# Substitutions in a nanobody against Paracoccus enoyl-CoA hydratase

Target, enoyl-CoA hydratase from Paracoccus: MNRTRAGLMIAVLILAACRFPTDPDHTAQSVEGGTLKVGALTPLETTDRTAVERIAAAFDADLRIIENDPHRLFAMLEEGSVQIVAGNIPEDTPFKSSVALTDPIGDLRLSGETKQRVLAVKQGENAFLIRVNRALARSAHE

Starting nanobody, numbered sequentially: QVQLQESGGGLVQAGGSLRLSCAASGSISSSDLMGWYRQAPGKQREFVAISWVERTYYAGSVKGRFTISRDNAKNTVYLQMNSLEPEDTAVYYCNVFTTSGNYWGQGTQVTVSA

The two are predicted to dock like this:
């Protein structure tokens, strides 16, 4: 391949790299040093409460908990009015197609079954999700 | 695919009670959402009650009067409606939300006469 073709291929690759997707709502940046708003489906049990407290600490953020029913909370998550929905969410939740789920944060006992407990974040906020999962994993290793 | 069969609707006088049932044709997981919604003439469909992850949620207008319950072994959800008021008149829809889809029944009419 001559210099002209090599130059064009390099320029095209550079331009494609500049188009990498970013979090549409920039959630990680908005929470950093600010407020982490958590929608609670139920008063948070220790496992859920500890998880969201660790996440808030990792972002150096104040934690604010808003209790409501599933319809309202998942709508607030989609709107960006809360950044996390918590409260006994099983990893096989029917909502999994419309949200992003964290790595498991512990066990959840439902109807004689043990399931993995998770948190929900807005779909497409991938940098936020990565930071959230890192905060959760650091507590397990530290 | 889940198919839903509602029953228990009808005409009742104010202060009366009705019990709605909704049987699902497929397997329902303990993680699946089952609920009841209603639509009065000329209004948008509104949430009535949800059973999800061993918790229940109610619209404010029905709290204390309606009780949702489910029998996972029978894949059935119930709505016990007590102290019925004319404002409860609506078509009541069963809803089952699973990882495979969001399913609705055909509706059952509830009419509360003064």
């Amino acid at each position: 391949m001559n210099r002209t073709r090599a130059g064009l291929m390099i320029a095209v690759l550079i331009l494609a790299a500049c188009r990498f997707p970013t979090d549409p709502d920039h959630t990680a940046q908005s929470v950093e040093g600010g407020t982490l708003k958590v929608g609670a489906l139920t008063p948070l049990e220790t496992t859920d409460r500890t998880a969201v407290e660790r996440i808030a600490a990792a972002f150096d953020a104040d934690l604010r908990i808003i209790e409501n029913d599933p319809h309202r909370l998942f709508a607030m998550l989609e709107e960006g009015s809360v950044q996390i929905v918590a409260g006994n969410i099983p990893e096989d939740t029917p909502f999994k197609s419309s949200v992003a789920l964290t790595d498991p944060i512990g066990d959840l006992r439902l109807s004689g079954e043990t399931k993995q407990r998770v948190l929900a974040v807005k779909q497409g906020e991938n940098a936020f999700l990565i930071r959230v999962n890192r905060a959760l994993a650091r507590s397990a290793h530290e | 695919q889940v198919q839903l069969q509602e029953s228990g609707g009808g005409l009742v006088q104010a202060g009366g009670s009705l019990r709605l049932s909704c049987a699902a044709s497929g397997s329902i997981s303990s993680s699946d959402l089952m609920g009841w919604y209603r639509q009065a003439p000329g209004k948008q469909r509104e949430f009535v009650a949800i059973s999800w992850v061993e918790r229940t949620y109610y619209a404010g207008s029905v709290k204390g009067r309606f009780t949702i319950s489910r029998d996972n072994a029978k894949n059935t959800v119930y709505l016990q409606m007590n102290s019925l008021e004319p404002e409860d008149t609506a078509v009541y829809y069963c809803n089952v939300f699973t990882t495979s889809g969001n399913y609705w029944g055909q509706g059952t009419q509830v009419t509360v006469s003064a």

All structures were computed, and each change's effect was inferred from a prediction of the interface rather than measured.

## Step 1: S31T/Y57F/F97L

With S31T/Y57F/F97L, predicted affinity was much lower than for the starting nanobody, which remained the parent sequence. In CDR1, Thr31 kept serine's hydrogen bond to target Asp92 but not to Lys115. In CDR2, Phe57 lacked the hydroxyl that had bonded to the target's Leu41 backbone. Leu97 in CDR3 still met target Pro94 and Phe95. The lost polar contacts may have contributed.

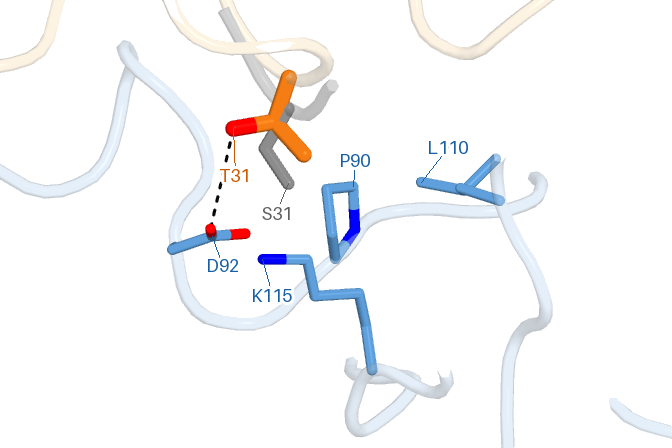
S31T near target Asp92 and Lys115, with the old side chain gray, the new one orange and target residues blue. These views use one predicted model apiece and draw its polar contacts as dashes; the description keeps to bonds found in a majority of the models.

## Step 2: S31Y/Y57I

S31Y/Y57I lowered predicted affinity sharply and was discarded. It put a bulky ring where serine had fitted against target Pro90 and Asp92, and removed the binder's aromatic contact with target Asp69 and Pro70. The complex could not be modelled reliably, so no new contacts explain the result.

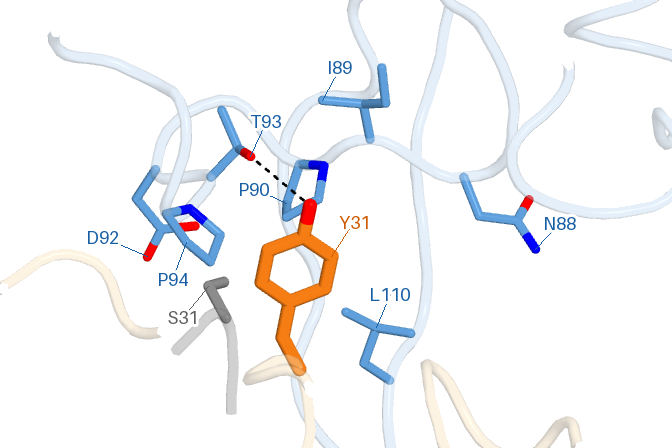
S31Y near target Pro90, Asp92 and Pro94.

## Step 3: S31T/E54G/Y57F

Predicted affinity was lower for S31T/E54G/Y57F, leaving the parent sequence unchanged. Glycine in CDR2 gave up Glu54's contact with target Leu110 and its hydrogen bonding to Ser111. Thr31 and Phe57 again lacked the bonds to target Lys115 and Leu41.

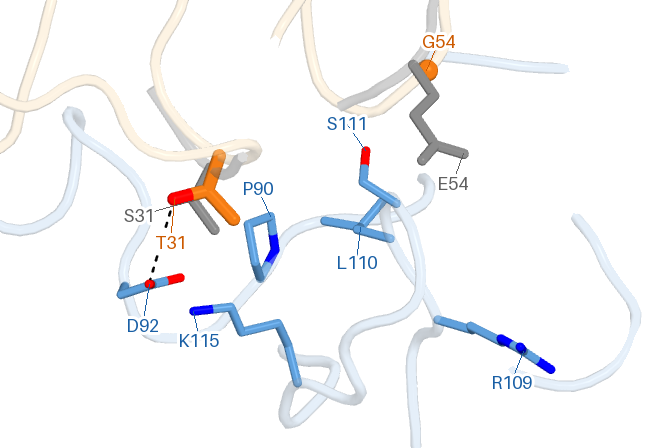
S31T and E54G near target Asp92, Leu110, Ser111 and Lys115.

## Step 4: E54G/Y57F/F97L

E54G/Y57F/F97L gave lower predicted affinity and was dropped. Phe57 and Leu97 preserved nonpolar contacts, but Gly54 only grazed target Leu110, and hydrogen bonds to target Ser111 and Leu41 disappeared. Keeping the binder's Ser31 was not enough to prevent a decline.

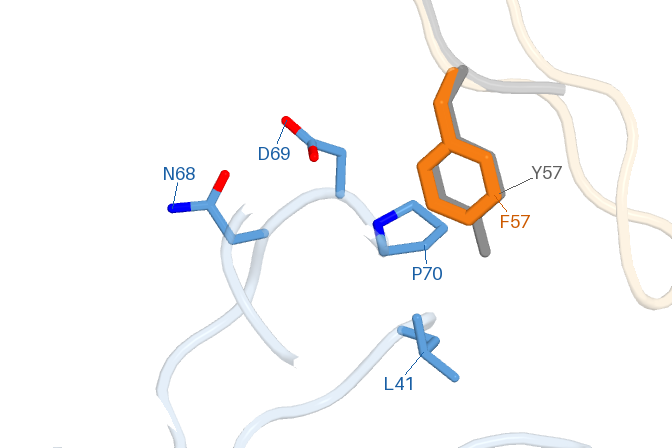
Y57F near target Leu41, Asp69 and Pro70.

## Step 5: S30I/S31G/L33P

The CDR1 substitutions S30I/S31G/L33P lowered predicted affinity and were not kept. Ile30 lay against target Leu110 and Ser111, and Pro33 reached target Pro94 as well as Phe95. These contacts apparently did not repay the serines' lost hydrogen bonds to target Glu113, Asp92 and Lys115. Glycine and proline may also have altered the loop's flexibility.

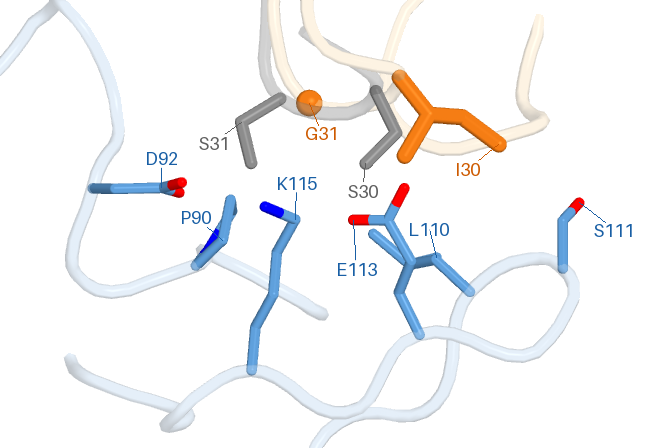
S30I and S31G near target Asp92, Leu110, Glu113 and Lys115.

## Step 6: S29E/Y57F/F97Y

For S29E/Y57F/F97Y, predicted affinity was lower, so the parent sequence stood. Glu29 found no lasting partner, whereas serine had bonded to target Lys115, and neighboring Ser30 and Ser31 lost bonds too. Phe57 again gave up the bond to target Leu41, while Tyr97 merely reproduced phenylalanine's contacts.

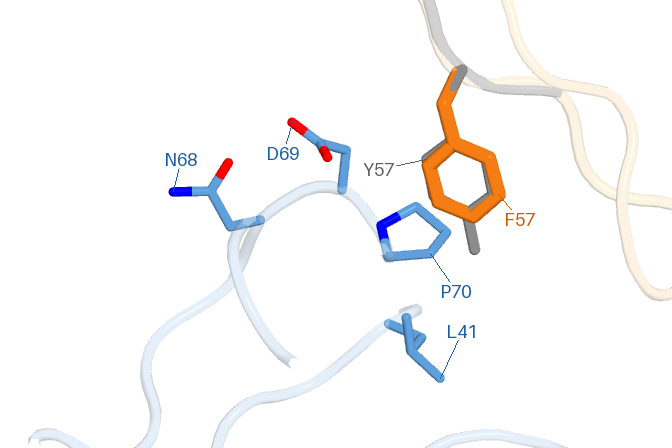
Y57F beside target Leu41, Asp69 and Pro70.

## Step 7: I50V/T98V

I50V/T98V left predicted affinity essentially unchanged and was not adopted. Shortening CDR2 residue 50 moved its contact from target His71 to Pro70, while CDR3 residue 98 only brushed target Pro94 in either form. The binder's Ser29 and Ser30 lost their hydrogen bonds, suggesting that these were dispensable.

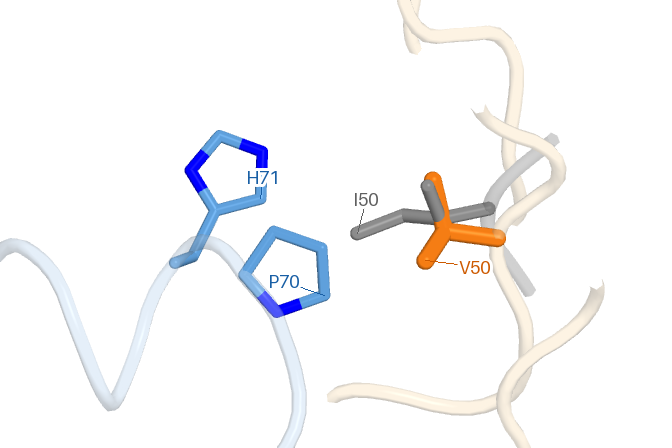
I50V near target Pro70 and His71.

## Step 8: S31N/F97R

With S31N/F97R, predicted affinity was higher, and this variant became the parent sequence. Asn31 gave up target Lys115 but bonded to both the side chain and backbone of Asp92. Arg97 preserved contact with target Pro94 and Phe95 while adding hydrogen bonds to the Pro94 backbone and Ser98. A long chain with a charged tip may suit this loop, although neither substitution was tested alone.

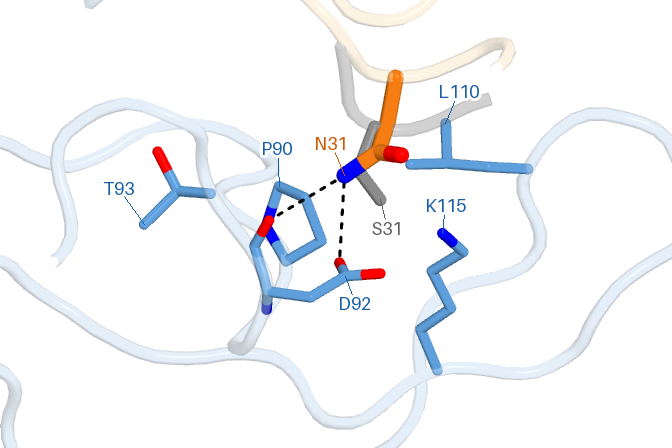
S31N near target Pro90, Asp92 and Lys115.

## Step 9: L33Y/Y57V

L33Y/Y57V had lower predicted affinity than the new parent sequence and was set aside. Tyr33 extended leucine's contact with target Phe95 to Pro70 and Pro94, but the short Val57 lost tyrosine's hold on target Leu41, Asp69 and Pro70. Framework Tyr37 also lost its hydrogen bond to target His71.

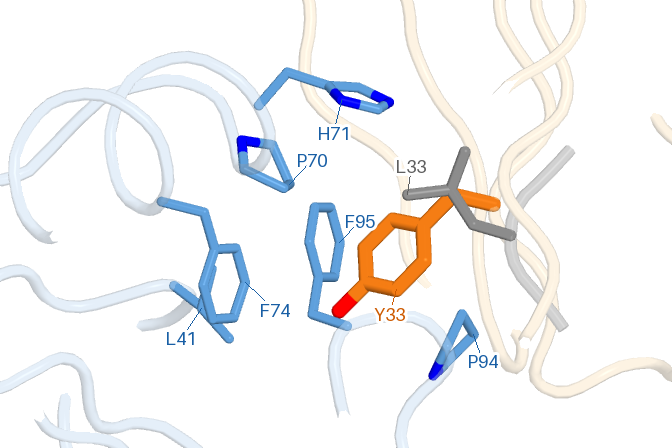
L33Y near target Pro70, Pro94 and Phe95.

## Step 10: R97L/T99S

Predicted affinity was far lower after R97L/T99S, and the pair was rejected. Leu97 still touched target Pro94 and Phe95 but offered neither arginine's charge nor its hydrogen bonds. Binder residue 99 was peripheral before and after, making the loss of arginine the likelier cause.

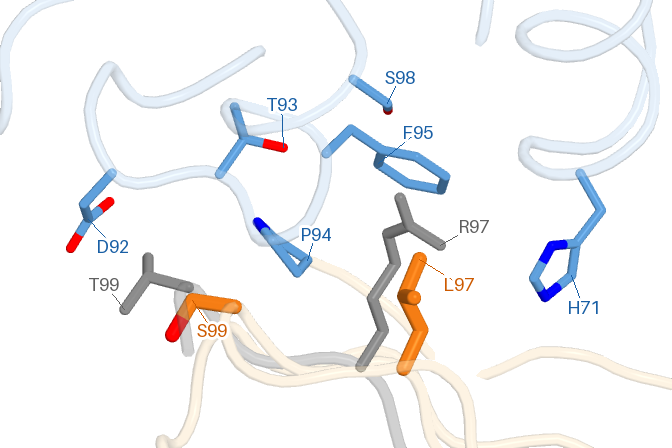
R97L and T99S near target Pro94, Phe95 and Ser98.

## Step 11: N31D/Y57N

N31D/Y57N lowered predicted affinity and was not retained. Asp31 formed a salt bridge with target Lys115, but it stopped bonding to Asp92 and placed a probably unfavorable negative charge near target Asp92 and Glu113. Asn57 kept the bond to target Leu41 without the ring's contacts with Asp69 and Pro70.

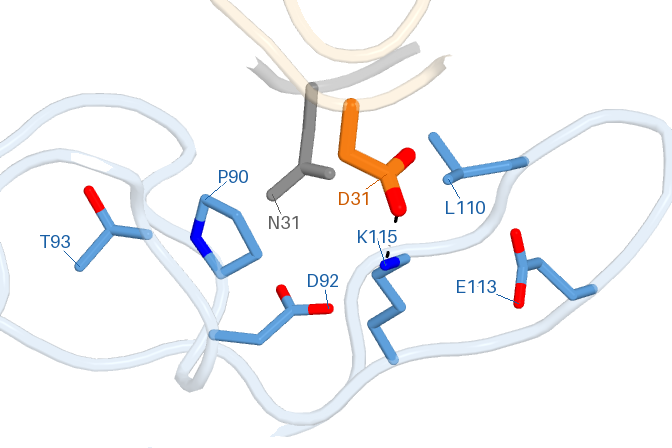
N31D near target Asp92, Glu113 and Lys115.

## Step 12: S30R/N31Y

After S30R/N31Y, predicted affinity was about the same, and the parent sequence stayed. Arg30 formed a salt bridge with target Glu113, while Tyr31 left Asp92 for target Leu110, Glu113 and Lys115. The binder's Arg97 lost its hydrogen bonds, so gains and losses may have cancelled.

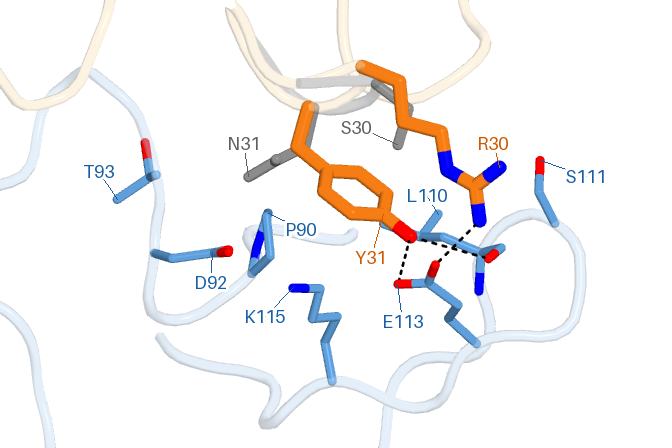
S30R and N31Y near target Asp92, Leu110, Glu113 and Lys115.

## Step 13: Y57W/R97K

Y57W/R97K raised predicted affinity and was carried forward. Trp57, another aromatic hydrogen-bond donor, reproduced tyrosine's contacts with target Leu41, Asp69 and Pro70. Lys97 stayed against target Pro94 and Phe95, retaining a positive charge without arginine's hydrogen bonds. The contacts alone do not explain the gain.

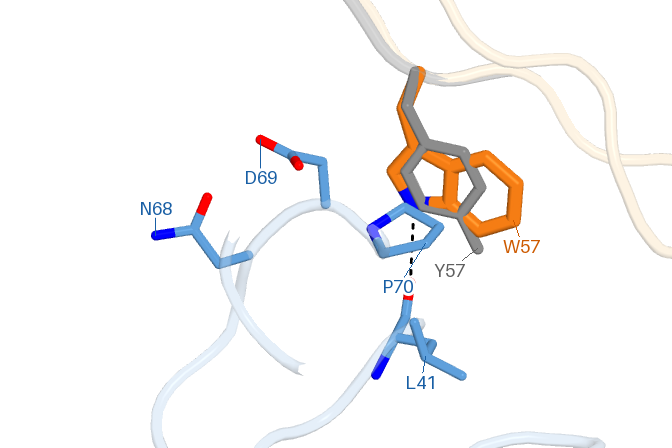
Y57W near target Leu41, Asp69 and Pro70.

## Step 14: L33Y/W57V

L33Y/W57V made little difference to predicted affinity and was not adopted. The nanobody settled differently: Tyr33 spanned target Pro70, Pro94 and Phe95, Val57 traded tryptophan's contacts for target Thr42, and Tyr37 switched its hydrogen bond from target His71 to Asp69. This variant differed from that of step 9 only at position 97, so lysine appeared to suit the pair better than arginine.

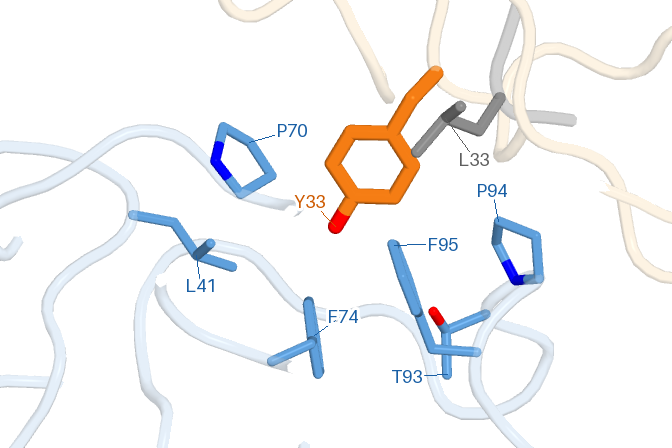
L33Y beside target Pro70, Pro94 and Phe95.

## Step 15: N31S/L33Y/W57V

Predicted affinity was higher for N31S/L33Y/W57V, which became the parent sequence. The nanobody again shifted, with Tyr33 and Val57 placed as in step 14. Only Ser31 distinguished the two variants, isolating its benefit in this background. Unlike asparagine in the previous parent, the smaller serine nestled against target Pro90 and bonded to both Asp92 and Lys115, probably a closer fit.

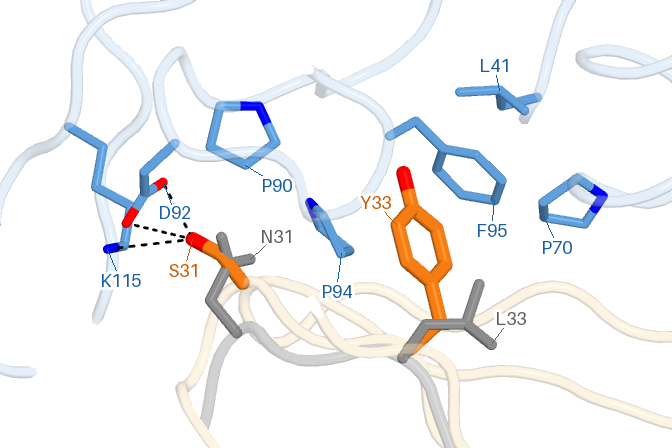
N31S and L33Y near target Pro70, Asp92, Phe95 and Lys115.

## Step 16: W52Q/R55Q/K97V

W52Q/R55Q/K97V gave much lower predicted affinity and was discarded. In CDR2, Trp52 had covered target Leu41, Thr42 and Asn88 and bonded to the Asn88 backbone, whereas glutamine made only glancing contacts. Gln55 lost arginine's salt bridge to target Glu45 and its bond to the Arg109 backbone. Val97 no longer reached target His71. Any of these losses could have contributed.

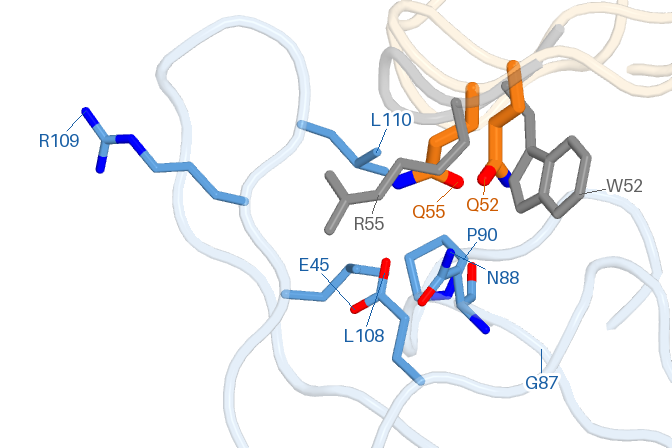
W52Q and R55Q near target Glu45, Asn88 and Arg109.

## The final design: L33Y/Y57V/F97K

The best design came from step 15, with much higher predicted affinity than the start and a confidently modelled interface. Because position 31 had returned to serine, its net substitutions were L33Y/Y57V/F97K.

Final sequence: QVQLQESGGGLVQAGGSLRLSCAASGSISSSDYMGWYRQAPGKQREFVAISWVERTVYAGSVKGRFTISRDNAKNTVYLQMNSLEPEDTAVYYCNVKTTSGNYWGQGTQVTVSA

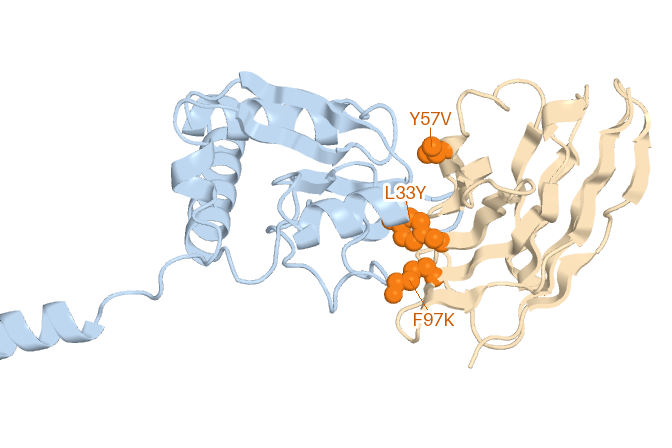
The final complex, with the target pale blue, the binder pale orange and side chains that differ from the start as orange spheres.

The predictions favored a small hydrogen-bonding serine at binder position 31, between target Asp92 and Lys115, and a long, positively charged residue at 97 against target Pro94 and Phe95. Aromatic Tyr33, spanning target Pro70 and Phe95, and small Val57 were favored together when Ser31 and Lys97 accompanied them.

CDR2 carried much of the remaining interface, although its residues were not tested singly. Aromatic Trp52 met target Leu41 and Asn88, nonpolar Val53 met target Pro90, Leu108 and Leu110, Glu54 bonded to target Ser111, and Arg55 paired with target Glu45.

The predictions disfavored combinations that put aspartate, glycine or threonine at binder position 31, phenylalanine at 57, or leucine or valine at 97, and those that removed CDR2's Trp52, Glu54 or Arg55.